Biochemist: A loop lysine, met by aspartates from a nanobody, stands out at this site on the PTS sugar transporter subunit IIA from an Eisenbacteria bacterium. Here are the sequences, each numbered sequentially rather than by an antibody scheme.

Target: MTAMTLGTAPIGYDLSLCIPNLKAKGKESALAEMVSAAHLAGAIREPDLLLELLRVRERVGSTALGKGVAIPSARSVTVLAPRLVLGRTARGIEWGAADGHPVTLIFMALAPGEWREEAFHGLIARAAAVARLQRNRHRLLSAPSPEAVAEVLRGASA

Starting nanobody: QVQLVESGGGLVQAGGSLRLSCTASGRTSDRYFSAWFRQAPGKERDRVSAIDLDDGSTWYHDSVKGRFTISRDNAKNTVYLQMNSLKPEDTAVYYCAALDWSLIPPYGPEFYWGQGTQVTVSS

A model of the two together, with the target as the first chain:
């Protein structure tokens, strides 16, 4: 099964989905903007349903990890192939992070409904592993293009 | 897993001081944020103070600013809360909590909690 797009991730990790300057000013609109981008890219169907699933997950507890990073996630039949969608905003968005920092990097992790729990957790863990290193966060925030973002993610995934 | 043990609570007169300690053990290398919460009877657990374990930046609830000081000793895996000018309304169980990068993301950025230590301030 070949689902590679960019980087070294073998399981459909599509790093070309990047919104380098999110227009959204809040969490709800940021999720909607990122879902719309994934829909336009052909990664999902039923964007309104997927958005509701993401909102439900946020209501259980904030997906903000701290240090300006959030990893909203859903495993759903509405997801056609596994995707990691990167959203970026210099302005910062309130996400209810435990450390009080507004979110500037969003790794939206989307998996098809038939995926096993462990595989879904692995997709999320890959995003978290990238985000935990300050140099990766800095490089992603300062990357001048989607291609530069892909290079950072490829190098961080090596 | 991070295990957190609080100590230093007790009974003290109003105006007095206490120093709480929170010692972390187990896999502590990925711990990046720590906080003190308190819960008075019949009330929700409130965040009192917090510290970023990487850069040392701090946060204080308005009700304790100028009276409480959070600090860390990373070599001892310990976070402290120095509580001065204590008031009866500071009476609560104080909990230490932490965040750790090694958490599996679906379990989220949820705090790990200690067992709590009682602080009682008499008038």
């Amino acid at each position: 099964m070949t689902a590679m797009t960019l980087g070294t991730a073998p399981i459909g990790y599509d790093l070309s989905l990047c919104i380098p300057n999110l227009k959204a000013k809040g969490k709800e609109s940021a999720l909607a903007e990122m879902v719309s981008a994934a829909h336009l890219a052909g990664a999902i169907r039923e964007p309104d349903l997927l958005l509701e699933l993401l909102r439900v997950r946020e209501r259980v507890g904030s997906t903000a990890l701290g240090k300006g990073v959030a990893i909203p996630s859903a495993r759903s039949v509405t997801v056609l192939a596994p995707r990691l969608v990167l959203g970026r905003t210099a302005r910062g968005i309130e996400w209810g992070a435990a450390d009080g920092h507004p979110v500037t990097l969003i790794f939206m992790a989307l998996a098809p409904g038939e995926w096993r729990e462990e595989a879904f957790h692995g997709l999320i863990a890959r995003a978290a592993a990238v985000a935990r290193l300050q140099r990766n966060r800095h490089r992603l925030l300062s990357a001048p293009s989607p291609e530069a973002v892909a290079e950072v993610l490829r190098g961080a995934s090596a | 897993q991070v295990q957190l043990v609080e100590s230093g609570g007790g009974l003290v007169q109003a105006g007095g001081s206490l120093r709480l300690s929170c010692t972390a053990s187990g896999r502590t290398s990925d711990r990046y944020f720590s906080a003190w919460f308190r819960q008075a009877p019949g009330k929700e657990r409130d965040r009192v103070s917090a510290i970023d374990l990487d850069d040392g930046s701090t946060w204080y609830h308005d009700s304790v600013k100028g009276r409480f000081t959070i600090s860390r000793d990373n070599a001892k895996n310990t976070v402290y809360l120095q509580m001065n000018s204590l008031k009866p309304e500071d009476t609560a169980v104080y909990y230490c909590a932490a965040l750790d990068w090694s958490l599996i993301p679906p379990y989220g950025p949820e705090f790990y909690w200690g067992q709590g230590t009682q602080v009682t301030v008499s008038s």

Structural biologist: That lysine is the target's Lys67. All the structures and outcomes here are computed predictions, untested by experiment. Each step is compared with the best design so far, the reference.

Biochemist: What does Asp30Val do in the binder's CDR1?

Structural biologist: It ranks worse. Asp30 forms a salt bridge with the target's Arg132, which uncharged valine cannot do. That loss is a plausible cause, but the variant's placement is too uncertain to read contacts from.

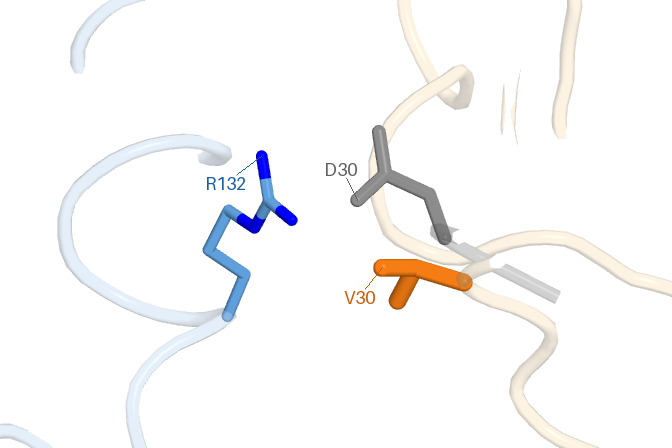
Asp30Val, laid onto the reference pose near Arg132, with the old side chain gray, the new one orange and target residues blue. Each close-up shows one of several predicted models, with close polar atoms joined by dashes; some don't hold up in repeat predictions, and the text doesn't count them.

Biochemist: And Phe33Leu, in the same loop?

Structural biologist: It comes out far ahead in the prediction and becomes the reference. Both side chains rest against the target's Ala98 and Asp99. The binder's framework Arg47, however, shifts its hydrogen bond from the backbone of target Ala98 to that of Ala97, and gains contact with Gly96 and Ala97. Perhaps the smaller leucine lets this target loop settle more snugly.

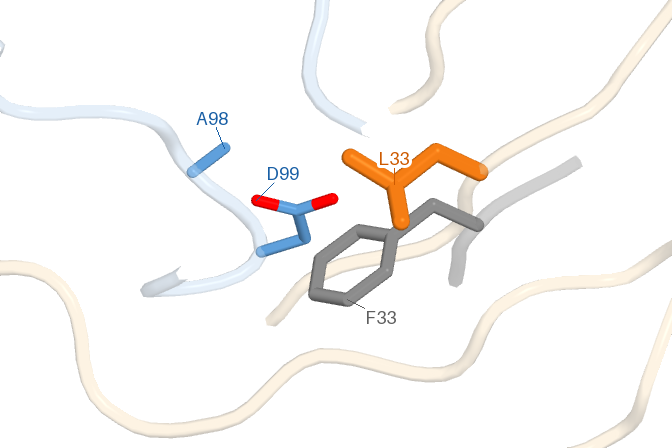
Phe33Leu beside target Ala98 and Asp99.

Biochemist: What about Trp101Ala in CDR3?

Structural biologist: It underperforms in silico by a wide margin. The tryptophan lies against the target's Leu65, Lys67 and Arg132, whereas alanine reaches only Arg132. Binder Leu33 also loses target Ala98. A broad ring can cover leucine and the long stems of lysine and arginine, which a methyl group is probably too small to do.

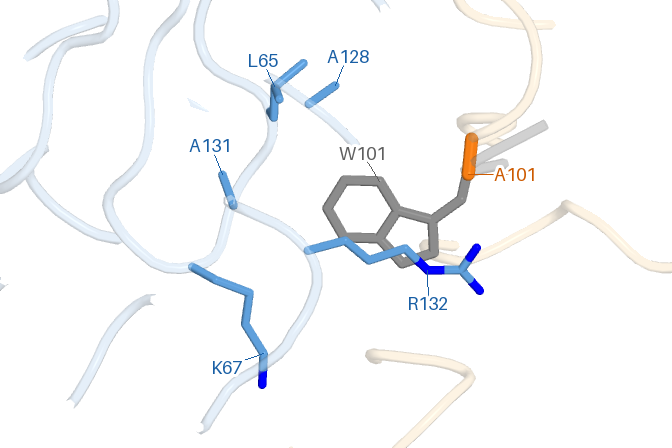
Trp101Ala among target Leu65, Lys67, Ala128, Ala131 and Arg132.

Biochemist: Further along CDR3, how does Pro105Ser fare?

Structural biologist: It is predicted to improve binding, so it is carried forward. Proline grazes the target's helical Ile124, and serine lightly brushes both that residue and His121. The clearer change is next door, where binder Pro106 gains a backbone hydrogen bond to target Arg57 and contact with Ile124. Removing a rigid ring may let the loop adjust.

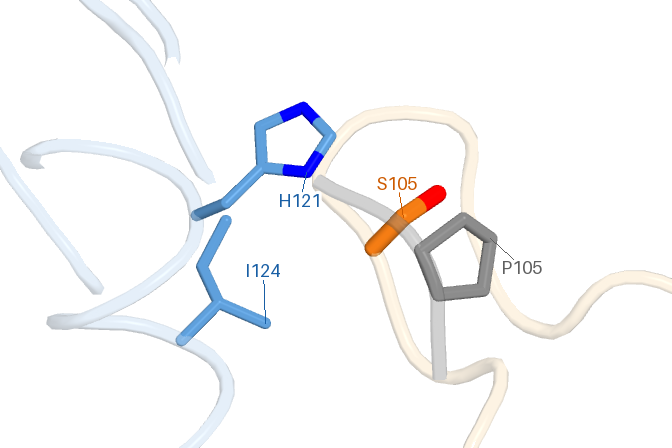
Pro105Ser near target His121 and Ile124.

Biochemist: What happens with Trp101Glu?

Structural biologist: It ranks far worse. Glutamate keeps contact with the target's Arg132 and forms a salt bridge to it, but gives up Lys67. Elsewhere, binder Asp30 loses its own bridge to Arg132 and binder Tyr32 loses contact with Lys67, although Pro106 gains a backbone hydrogen bond to target Ser73. A complementary charge seems a poor exchange for the ring's surface.

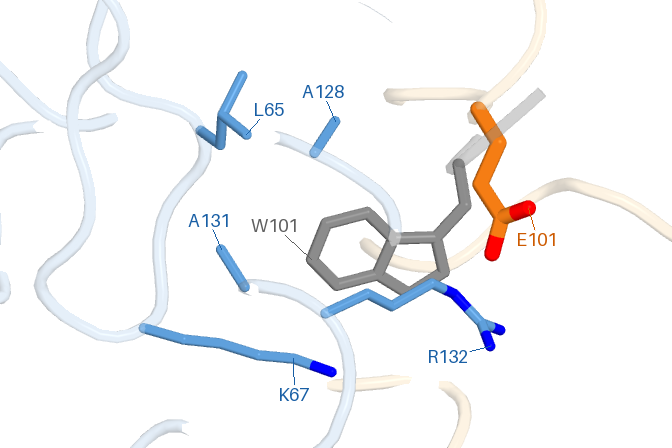
Trp101Glu among target Leu65, Lys67, Ala128, Ala131 and Arg132.

Biochemist: And Trp59Val in CDR2?

Structural biologist: This substitution outperforms the reference in silico and is kept. Valine touches the target's Asp99 and Gly100, just as tryptophan does. Binder Arg47 regains its hydrogen bond to the Ala98 backbone while losing some contact with Ala97. A compact hydrophobic group appears sufficient against this loop.

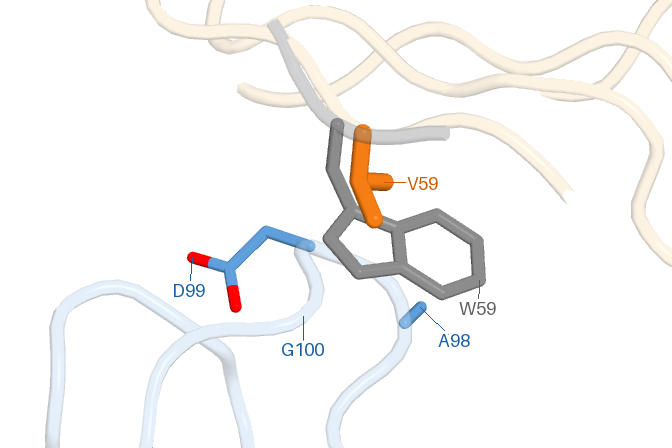
Trp59Val beside target Ala98, Asp99 and Gly100.

Biochemist: How does Leu33Glu compare?

Structural biologist: It is far inferior by the score. Leucine sits against the target's Ala98 and Asp99, while the glutamate variant has no reliably modelled arrangement. A negative charge beside Asp99 could well be repelled, but that is chemical inference alone.

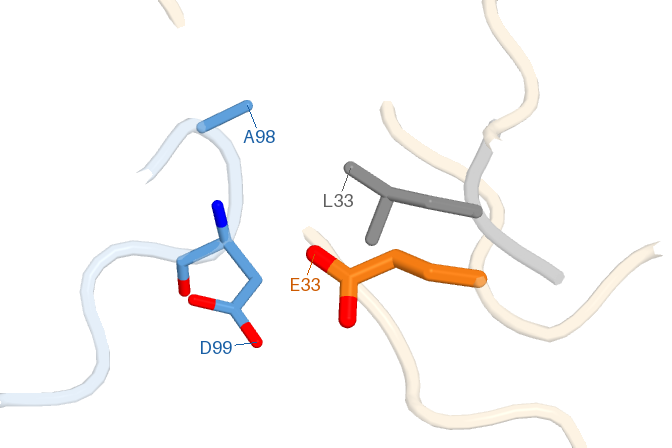
Leu33Glu near target Ala98 and Asp99.

Biochemist: What about Ser105Ile?

Structural biologist: It comes out behind in the prediction. Serine skims the target's His121 and Ile124, and isoleucine skims only Ile124, though binder Tyr107 gains contact with target Arg57. The extra hydrophobic bulk apparently finds little to nestle against.

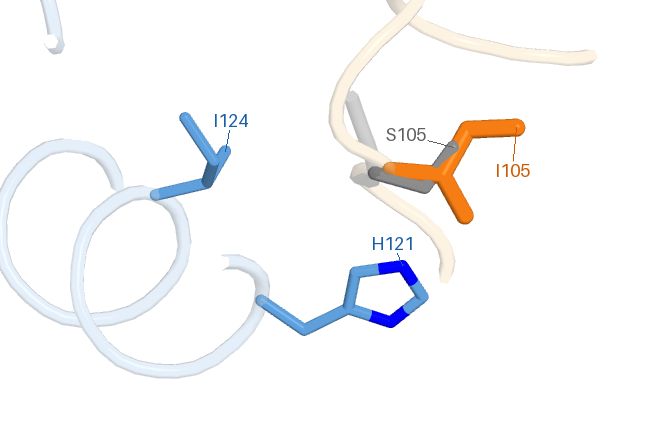
Ser105Ile near target His121 and Ile124.

Biochemist: And Tyr107Phe, also in CDR3?

Structural biologist: It ranks about level, so tyrosine stays. Either residue hydrogen-bonds to the target's Arg57 through its backbone, which suggests the hydroxyl is dispensable. Binder Val59 loses contact with target Gly100, at no evident cost.

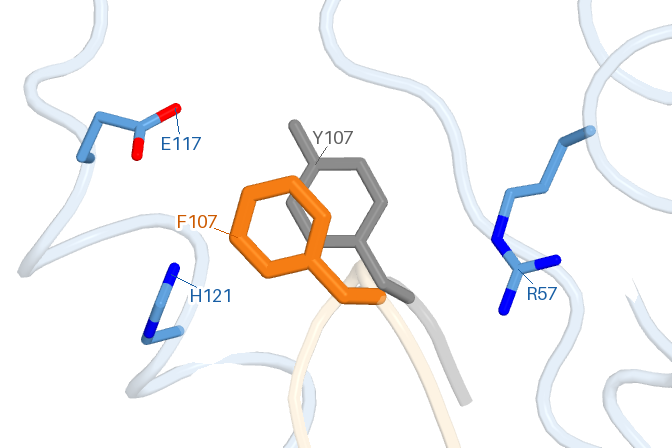
Tyr107Phe near target Arg57, Glu117 and His121.

Biochemist: What does the reversion Leu33Phe do in this background?

Structural biologist: It is predicted to impair binding. Phenylalanine still meets the target's Ala98 and Asp99, but binder Arg47 loses its hydrogen bond to the Ala97 backbone, and binder Val59 loses Asp99 and Gly100. The larger ring may hold the target loop away from these neighbours.

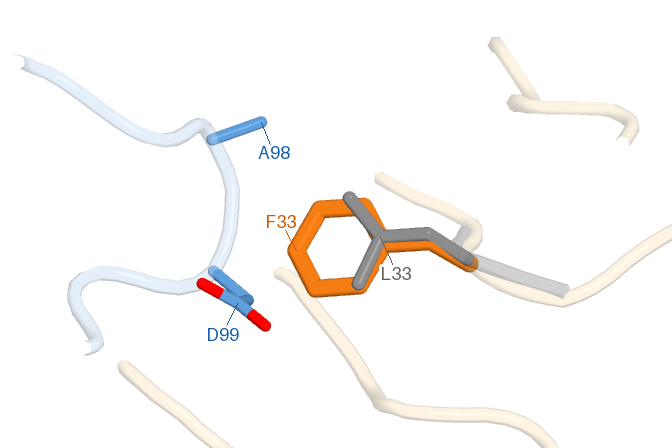
Leu33Phe beside target Ala98 and Asp99.

Biochemist: How about Asp52Tyr in CDR2?

Structural biologist: It falls far behind in the prediction. Asp52 forms a salt bridge with the target's Lys67, despite lying close to the similarly charged Asp99. The tyrosine variant cannot be placed with confidence, so lost charge and added bulk are both possible explanations.

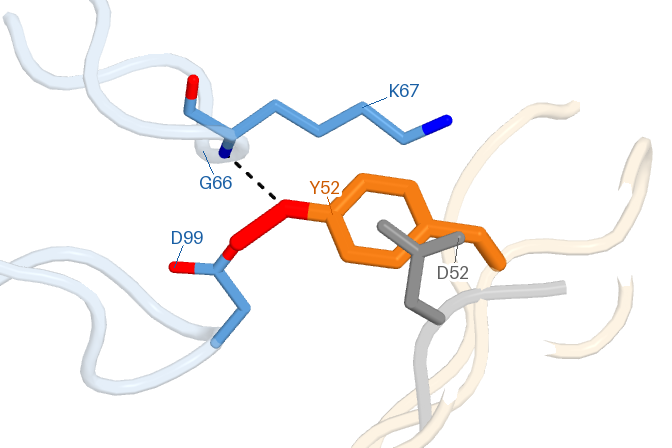
Asp52Tyr near target Gly66, Lys67 and Asp99.

Biochemist: And Val59Lys?

Structural biologist: It underperforms in silico. Valine contacts the target's Asp99 and Gly100, but lysine retains only Gly100. Although the charges are opposite, no salt bridge to Asp99 appears, so the long, flexible side chain seems to surrender contact without compensation.

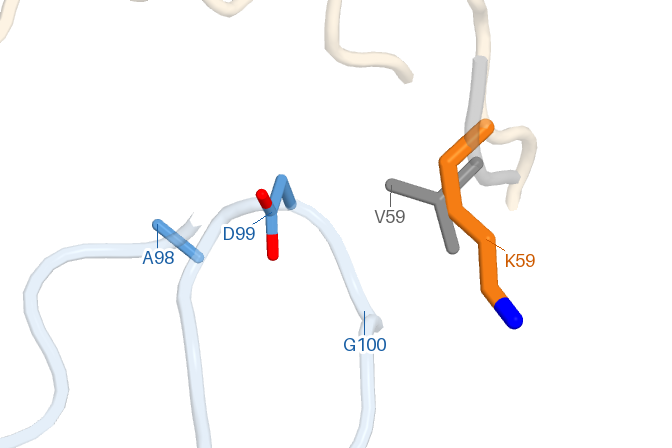
Val59Lys beside target Ala98, Asp99 and Gly100.

Biochemist: Where does Ser105Gln land?

Structural biologist: It ranks worse. Glutamine makes the same glancing contacts as serine with the target's His121 and Ile124, so the contacts do not explain the result. Since serine also beats proline and isoleucine, small size may be what suits this position.

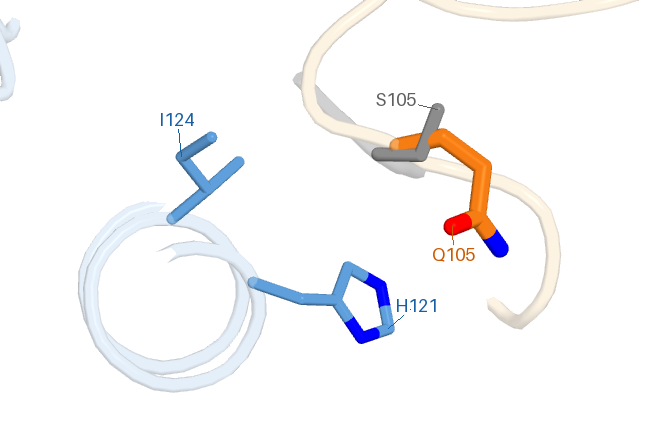
Ser105Gln near target His121 and Ile124.

Biochemist: What does Leu33Ser do?

Structural biologist: It is predicted to impair binding substantially. Where leucine fits against the target's Ala98 and Asp99, serine only grazes Asp99. Binder Val59 loses that aspartate too. Binder Leu99 picks up target Ala98, and binder Asp52 is no longer close to the target's Asp99, yet neither change makes up the deficit. Serine is probably too small and polar to fill the space.

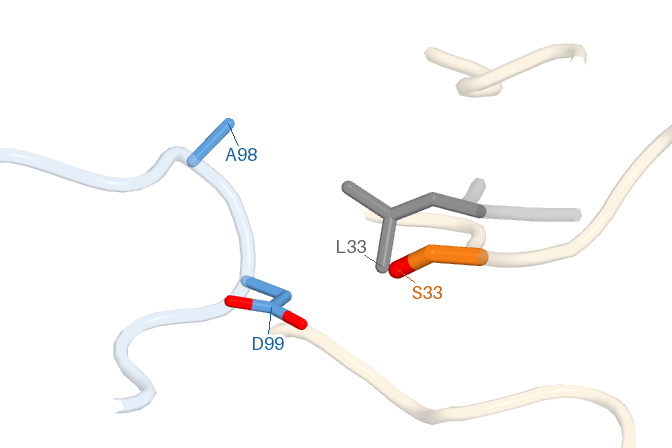
Leu33Ser beside target Ala98 and Asp99.

Biochemist: And Gly108Leu in CDR3?

Structural biologist: It is inferior by the score. Glycine has only faint contact with the target's Arg57, while leucine makes a backbone hydrogen bond to it. That gain does not account for the outcome, though the loop may depend on glycine's conformational freedom.

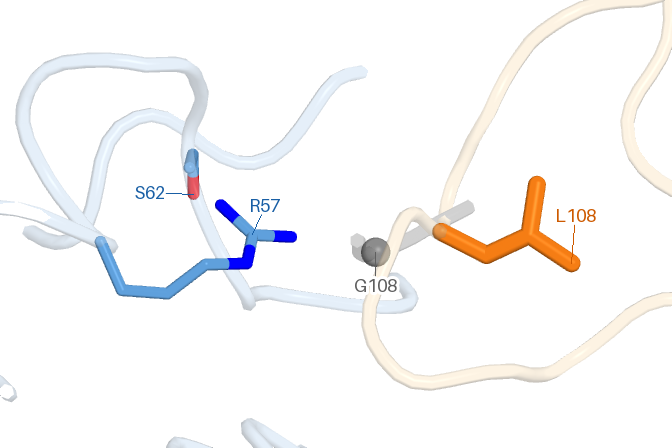
Gly108Leu near target Arg57 and Ser62.

Biochemist: Which design is best overall?

Structural biologist: The one carrying Phe33Leu, Pro105Ser and Trp59Val. It ranks far better than the starting nanobody, and its interface is predicted with confidence.

Final nanobody: QVQLVESGGGLVQAGGSLRLSCTASGRTSDRYLSAWFRQAPGKERDRVSAIDLDDGSTVYHDSVKGRFTISRDNAKNTVYLQMNSLKPEDTAVYYCAALDWSLISPYGPEFYWGQGTQVTVSS

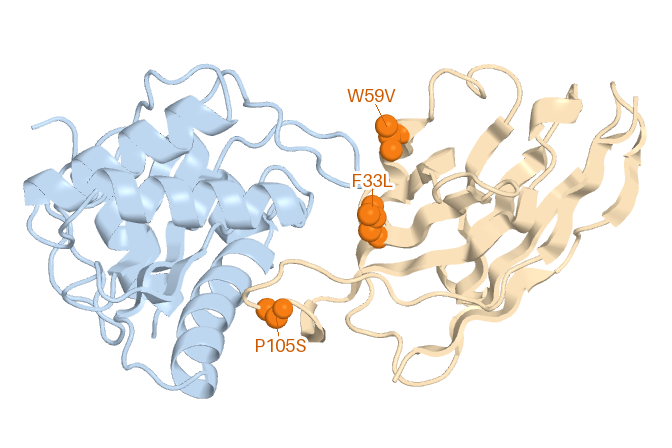
The whole final complex, with the target pale blue, the binder pale orange and side chains that differ from the start as orange spheres.

Biochemist: So what does this target want from a binder?

Structural biologist: The predictions favor acidic partners for its basic residues, with binder Asp30 facing Arg132, and Asp52 and Asp54 facing Lys67. They also favor a broad aromatic side chain, Trp101, across those same target residues. Against the target's loop from Ala97 to Gly100, they favor modest hydrophobic groups, leucine at binder position 33 and valine at 59, with Arg47 hydrogen-bonding to the target backbone.

In CDR3, they favor a small serine at 105 and glycine at 108, while the backbones of Pro106 and Tyr107 engage target Arg57. The binder's Tyr32, Ile104, Pro109 and Phe111 add modelled contacts, but like Arg47, Asp54 and Pro106, they are never varied here.

The predictions argue against giving up Asp30, Asp52 or Trp101, against large aromatic rings at 33 or 59, and against more bulk at 105 or 108. They also discourage glutamate or serine at 33 and lysine at 59, where a well-fitting nonpolar side chain ranks better.